Tuning a minibinder against ZapA

Look first at a histidine on a helix of ZapA, a cell division protein from Bacillota. Flanked by arginines, it stands at one end of a largely greasy surface, where our 78-residue minibinder lays its two helices. Nothing here has been made or tested, so every structure and binding effect is a prediction.

The target: MSTEQEVRSVRVQILGEEHIVKGQASEDYIRSLAASVNARLLEVQRSNPLLPRHRVAILVALNLLNELERLKAEHEELLALMEEAK

The starting binder: MEEEEEKLIELLFIVLEFGEMILDDAMEPDPADEDGPNRIDLGDDSLSKAEVRAIFRALAARVRAIRAEARAARRRAS

That histidine is ZapA's His54. Swaps are always in the binder, and each trial faces the incumbent, the best design so far.

Trial 1. Here is the prediction for p.Leu11Phe/p.Phe18Ile/p.Leu23Met: binding is sharply down. All sit in the first helix, where Leu11 met ZapA's Leu33, Ser36, Val37 and Leu64, Phe18 met its Ile14, Leu15, Glu17 and Leu41, and Leu23 met its His54. The variant cannot be placed reliably. Reshaping these hydrophobic contacts may spoil the fit, but we cannot single out a swap.

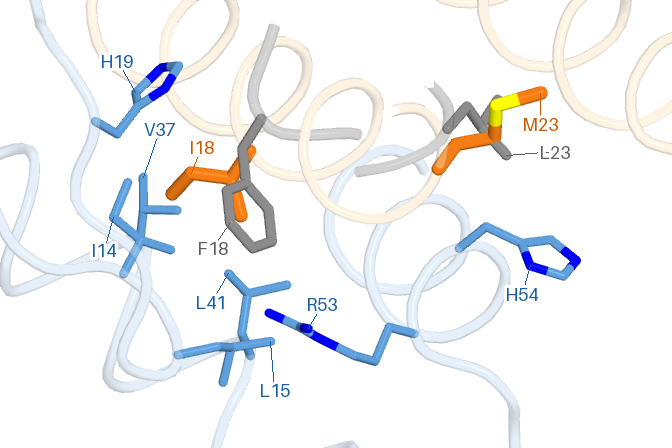
Swaps p.Phe18Ile/p.Leu23Met, overlaid on the earlier pose near ZapA's Ile14, Leu41 and His54, with old side chains gray, new ones orange and target residues blue. Dashes in these pictures mark polar contacts in a single prediction; some don't hold up in repeat predictions, and the text doesn't count them.

Trial 2. The modeled complex suggests that p.Leu12Tyr/p.Ile40Ser/p.Arg62Gln greatly loosens binding. In the first helix, tyrosine keeps ZapA's Ala61 and Leu64 but loses Leu65. In the second, glutamine forfeits the salt bridge to ZapA's Glu69, while the loop serine gives up a faint touch on His54. Poorer packing and the missing charge could both matter.

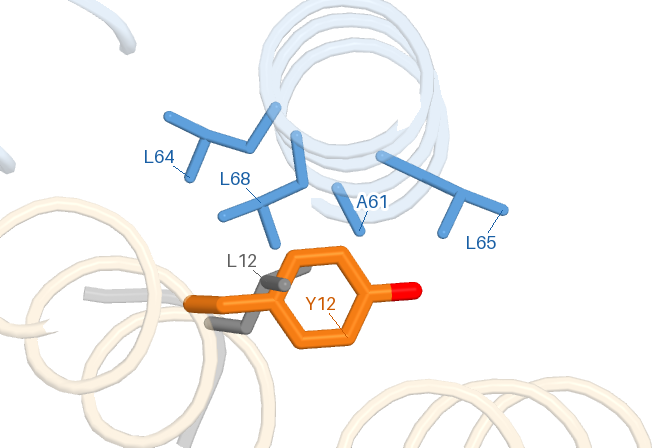
Swap p.Leu12Tyr beside ZapA's Ala61, Leu64 and Leu65.

Trial 3. The binder bearing p.Val15Leu/p.Phe18Trp is predicted to engage ZapA about as tightly as the incumbent. Leu15 keeps valine's partners, the target's Val37, Leu41, Ala57, Val60 and Ala61. Trp18 hydrogen-bonds to the backbone of ZapA's Ile14, but binder Ile22 and Leu23 leave His54, perhaps offsetting that. We keep the starting design.

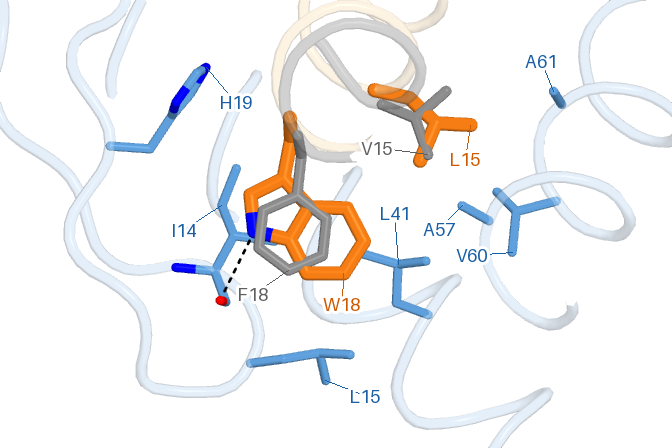
Swaps p.Val15Leu/p.Phe18Trp among ZapA's Ile14, Leu41, Ala57 and Val60.

Trial 4. For p.Leu11Met/p.Met21Glu/p.Ala73Leu, computed binding is essentially flat. Flexible Met11 keeps leucine's contacts and adds ZapA's Arg40. Glu21, also in the first helix, adds a hydrogen bond to its neighbor, target His19. Position 73, on the second helix, stays clear of the target. The extra contacts bring no evident gain, and the incumbent stays.

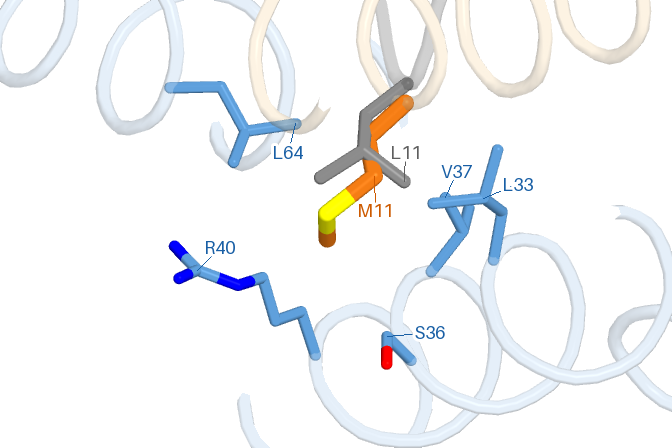
Swap p.Leu11Met near ZapA's Leu33, Val37, Arg40 and Leu64.

Trial 5. The model suggests that p.Phe18Trp/p.Gly36Asp/p.Val52Tyr tightens binding, so this becomes our incumbent. Trp18 donates a hydrogen bond, as phenylalanine cannot, to the backbone of ZapA's Ile14, and trades Glu17 for His19, Arg53 and Ala57. On the second helix, Tyr52 reaches beyond valine's partner, His54, to ZapA's Arg55 and Ile58. Loop position 36 makes no lasting contact either way. The larger rings may help, though neither is tested alone.

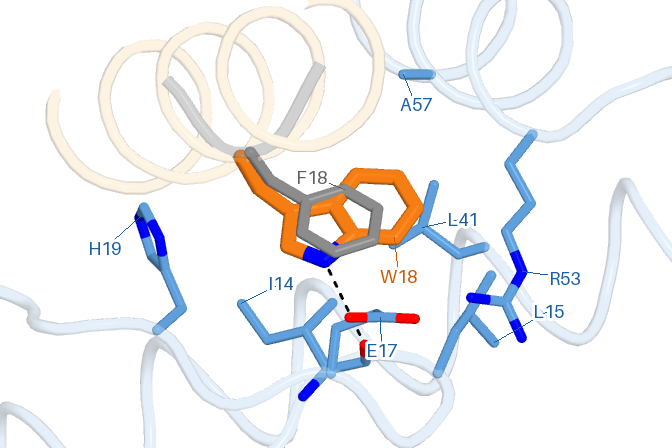
Swap p.Phe18Trp amid ZapA's Ile14, His19, Arg53 and Ala57.

Trial 6. With p.Lys7Arg/p.Leu12Arg, the binder is expected to hold ZapA far less tightly, and no trustworthy pose emerges. In the first helix, Lys7 lay against the target's Leu33, and Leu12 against its Ala61, Leu64 and Leu65. Lysine to arginine is conservative, so I suspect the cost of burying a charge at position 12.

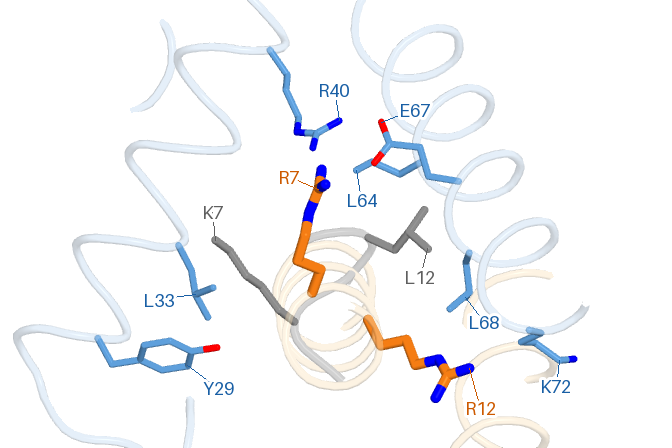
Swaps p.Lys7Arg/p.Leu12Arg, overlaid on the earlier pose near ZapA's Leu33, Leu64 and Leu68.

Trial 7. The forecast for p.Met1Ser/p.Glu10Ala/p.Leu11Met is little change in binding. At the binder's tip, serine loses ZapA's His75 and only grazes Leu71. Ala10 merely brushes the target's Leu33, and Met11 lets it go while keeping Ser36, Val37 and Leu64. The lost contacts seem peripheral, and the incumbent stands.

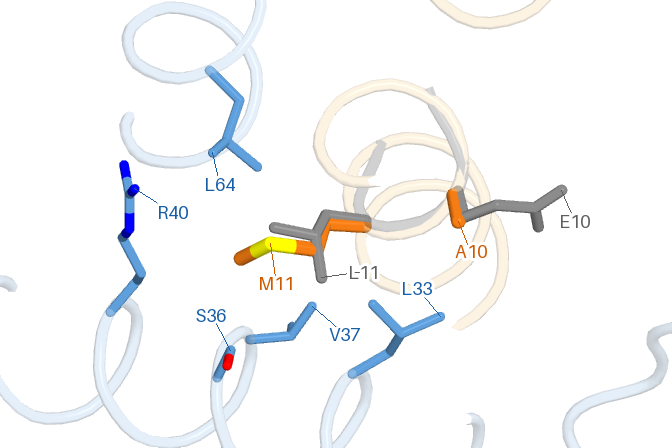
Swaps p.Glu10Ala/p.Leu11Met beside ZapA's Leu33, Ser36 and Val37.

Trial 8. In the modeled complex, p.Glu6Asp/p.Ala70Val strengthens binding, and we carry both forward. Position 6, in the first helix, has no stable target contact before or after. On the second, valine reaches ZapA's Lys72, which alanine did not. Packing against lysine's hydrocarbon stem is a plausible explanation, though the swaps are not separated.

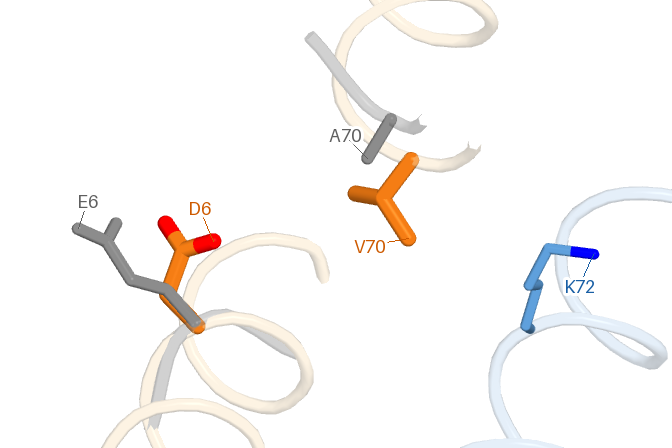
Swaps p.Glu6Asp/p.Ala70Val, with ZapA's Lys72.

Trial 9. The binder carrying p.Leu16Asn/p.Ala26Ile/p.Tyr52His is predicted to grip about as well as the incumbent, which stays. In the first helix, polar Asn16 abandons ZapA's Ala61, while Ile26 newly reaches His54. The smaller ring at binder position 52 keeps His54 but drops Arg55 and Ile58. Gains and losses may cancel.

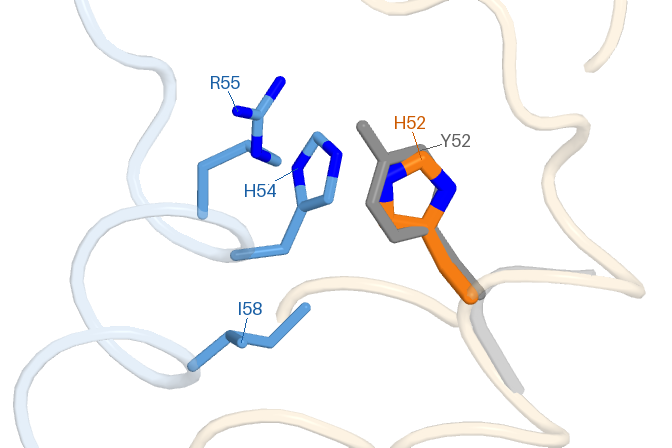
Swap p.Tyr52His beside ZapA's His54, Arg55 and Ile58.

Trial 10. Here is the computed call for p.Leu11Met/p.Ile22Ala/p.Ala73Leu: binding is up, giving us a new incumbent. Leu73 now meets ZapA's His75 and Glu76, and binder Arg76 gains Leu79 and a salt bridge to Glu83. Met11 sheds target Leu33, Ala22 keeps Arg53 but leaves Glu17, and Trp18 loses its hydrogen bond. The second helix's longer reach may explain the gain. But Met11 and Leu73 also appeared in the flat fourth trial, so context seems to matter.

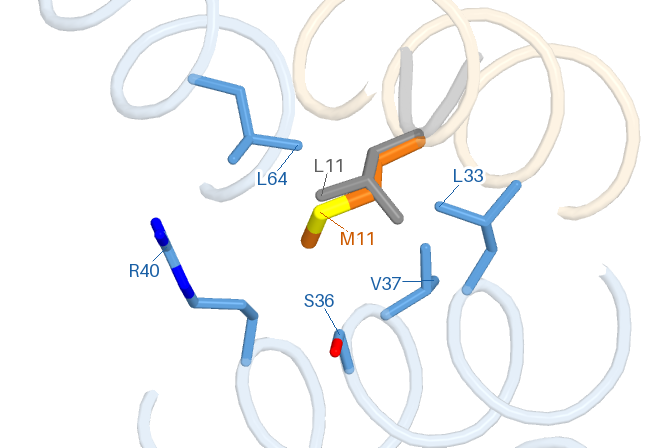
Swap p.Leu11Met among ZapA's Ser36, Val37 and Leu64.

Trial 11. The model suggests that p.Trp18Phe/p.Glu28Ala/p.Tyr52Leu leaves binding much as it was. Phe18 gives up ZapA's His19 and Ala57 but holds Ile14, Leu15, Leu41 and Arg53. Leu52 retains only the target's His54, and loop position 28 remains out of contact. Smaller hydrophobic residues apparently suffice here, though the incumbent stays.

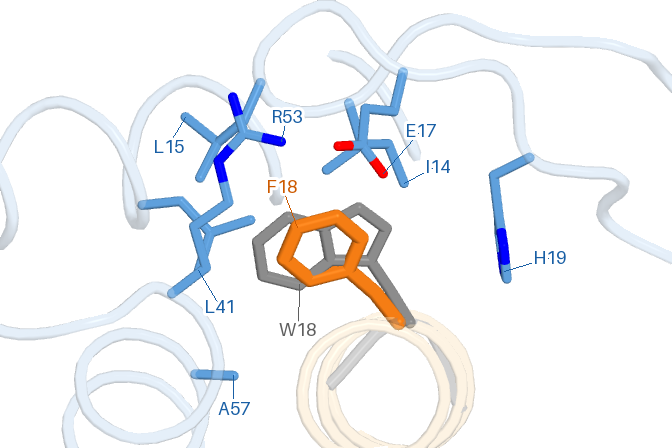
Swap p.Trp18Phe near ZapA's Ile14, His19, Leu41 and Ala57.

Trial 12. With just p.Trp18Phe/p.Tyr52Leu, predicted binding roughly matches the incumbent's. The same contacts go, while binder Glu17 picks up ZapA's His19 and Ala22 picks up His54. So the loop swap was probably masking nothing, and the larger rings look dispensable in this background. We retain the incumbent.

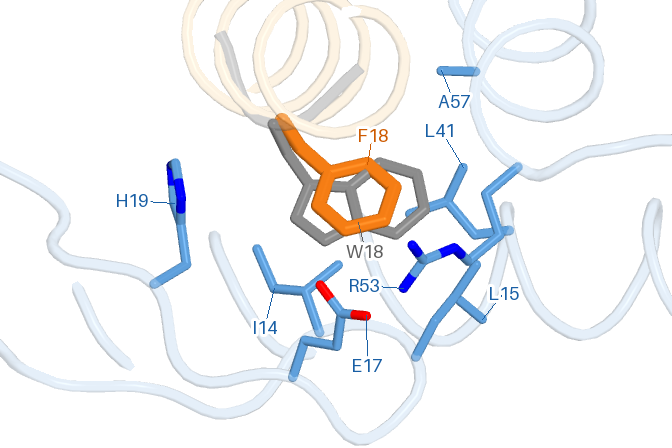
Swap p.Trp18Phe against ZapA's Ile14, Leu15, Leu41 and Arg53.

Trial 13. For p.Lys7Arg/p.Glu34Ala/p.Tyr52Leu, expected binding is about level, and nothing is adopted. Arg7 keeps ZapA's Leu33 and adds hydrogen bonds to its Ser32 and Ser36. Leu52 again holds only His54, and loop position 34 stays off the target. Since Arg7 is tolerated here, Arg12 looks the likelier cause of the sixth trial's collapse.

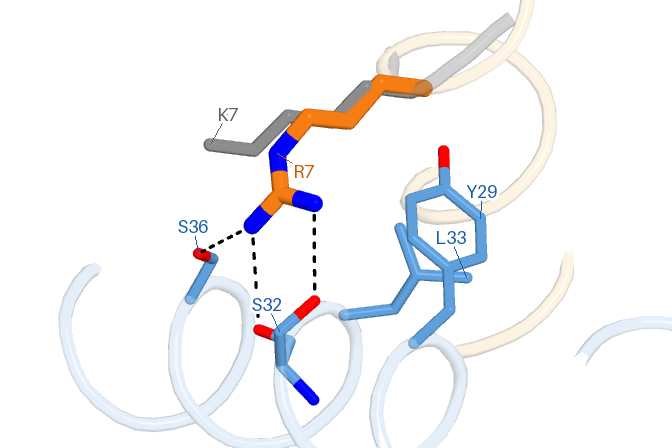
Swap p.Lys7Arg beside ZapA's Ser32, Leu33 and Ser36.

Trial 14. The modeled complex suggests that p.Ile9Leu/p.Ile14Gln/p.Arg76Trp weakens binding. In the first helix, Leu9 preserves contact with ZapA's Leu68, but Gln14 loses Val37 and sets a polar amide against Val21 and Leu33. Trp76 gives up the target's Leu79 and the bridge to Glu83. Either of these last two swaps could account for the drop.

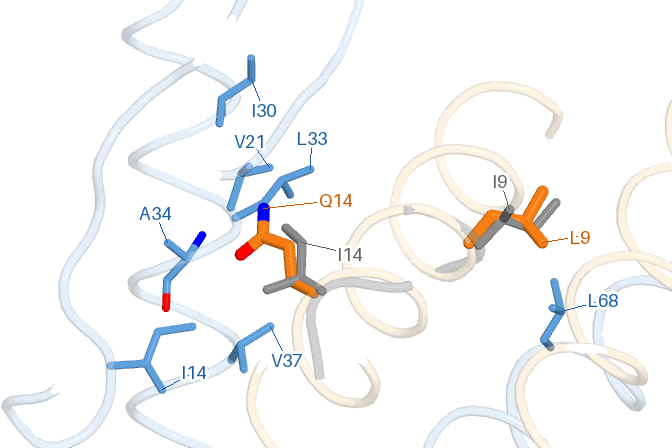
Swaps p.Ile9Leu/p.Ile14Gln near ZapA's Val21, Leu33, Val37 and Leu68.

Trial 15. The binder bearing p.Leu8His/p.Met27Ser should, by prediction, hold about as tightly as the incumbent. In the first helix, His8 keeps ZapA's Glu67 and Leu68, adds Leu64 and Leu71, and hydrogen-bonds to Glu67. Loop Ser27 loses a glancing contact with His54. This partly polar spot seems to accept histidine without rewarding it, so the incumbent remains.

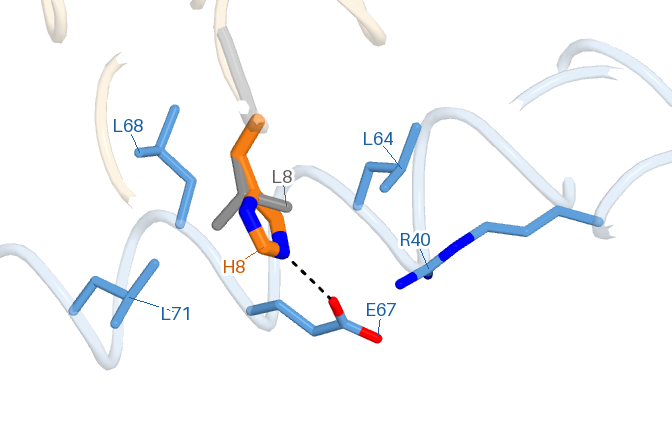
Swap p.Leu8His among ZapA's Leu64, Glu67, Leu68 and Leu71.

Trial 16. The prediction for p.Glu3Ala/p.Leu23Pro/p.Ala77Asp is that binding is down. Position 3 still just skims ZapA's Tyr29, and Asp77, ending the second helix, settles against Leu79, which alanine only grazed. Pro23 loses the target's His54, and binder Ala22 loses Arg53. Proline lacks the backbone hydrogen a helix needs, so local distortion is a reasonable guess.

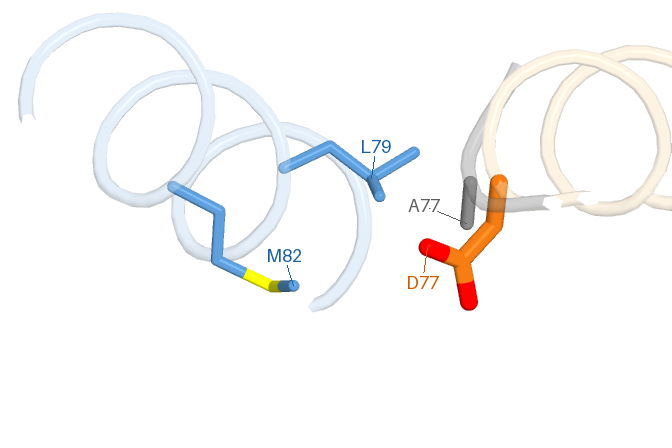
Swap p.Ala77Asp near ZapA's Leu79 and Met82.

The best design is therefore the tenth trial's, carrying p.Glu6Asp/p.Leu11Met/p.Phe18Trp/p.Ile22Ala/p.Gly36Asp/p.Val52Tyr/p.Ala70Val/p.Ala73Leu. It is predicted to bind far better than the start, with a confidently modeled interface.

Its sequence: MEEEEDKLIEMLFIVLEWGEMALDDAMEPDPADEDDPNRIDLGDDSLSKAEYRAIFRALAARVRAIRAEVRALRRRAS

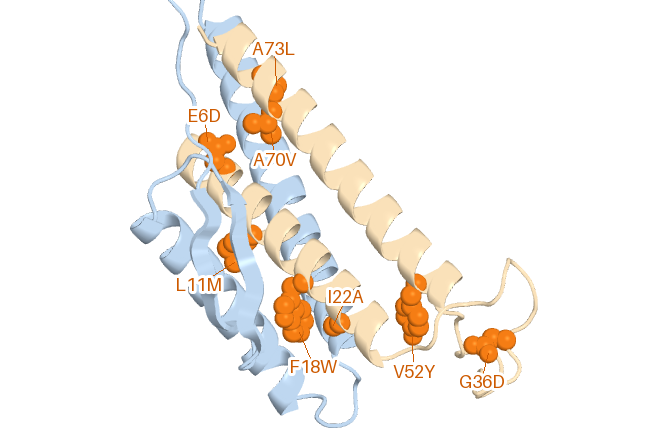
The final complex, with ZapA pale blue, the binder pale orange and side chains that differ from the start as orange spheres.

So what does ZapA want? The predictions favor a hydrophobic face on the binder's first helix: leucine or methionine at 11, leucine at 12, isoleucine at 14 and valine or leucine at 15, covering the target's Leu33, Val37, Ala61, Leu64 and Leu65. They favor tryptophan or phenylalanine at 18, against ZapA's Ile14, Leu15 and Leu41.

Around the target's His54, the favored design offers Leu23, Phe56 and Tyr52, though leucine or histidine can stand in at 52. Further along the second helix, it sets Val70 and Leu73 against ZapA's Lys72, His75 and Glu76, and pairs Arg62 and Arg76 with the target's Glu69 and Glu83.

As for what to avoid, remember that swaps always came in groups. Predicted binding falls in designs with arginine or tyrosine at 12, glutamine at 14, proline at 23, phenylalanine at 11 together with isoleucine at 18, or either salt bridge removed. Extra hydrogen bonds at the edges bring no clear predicted gain.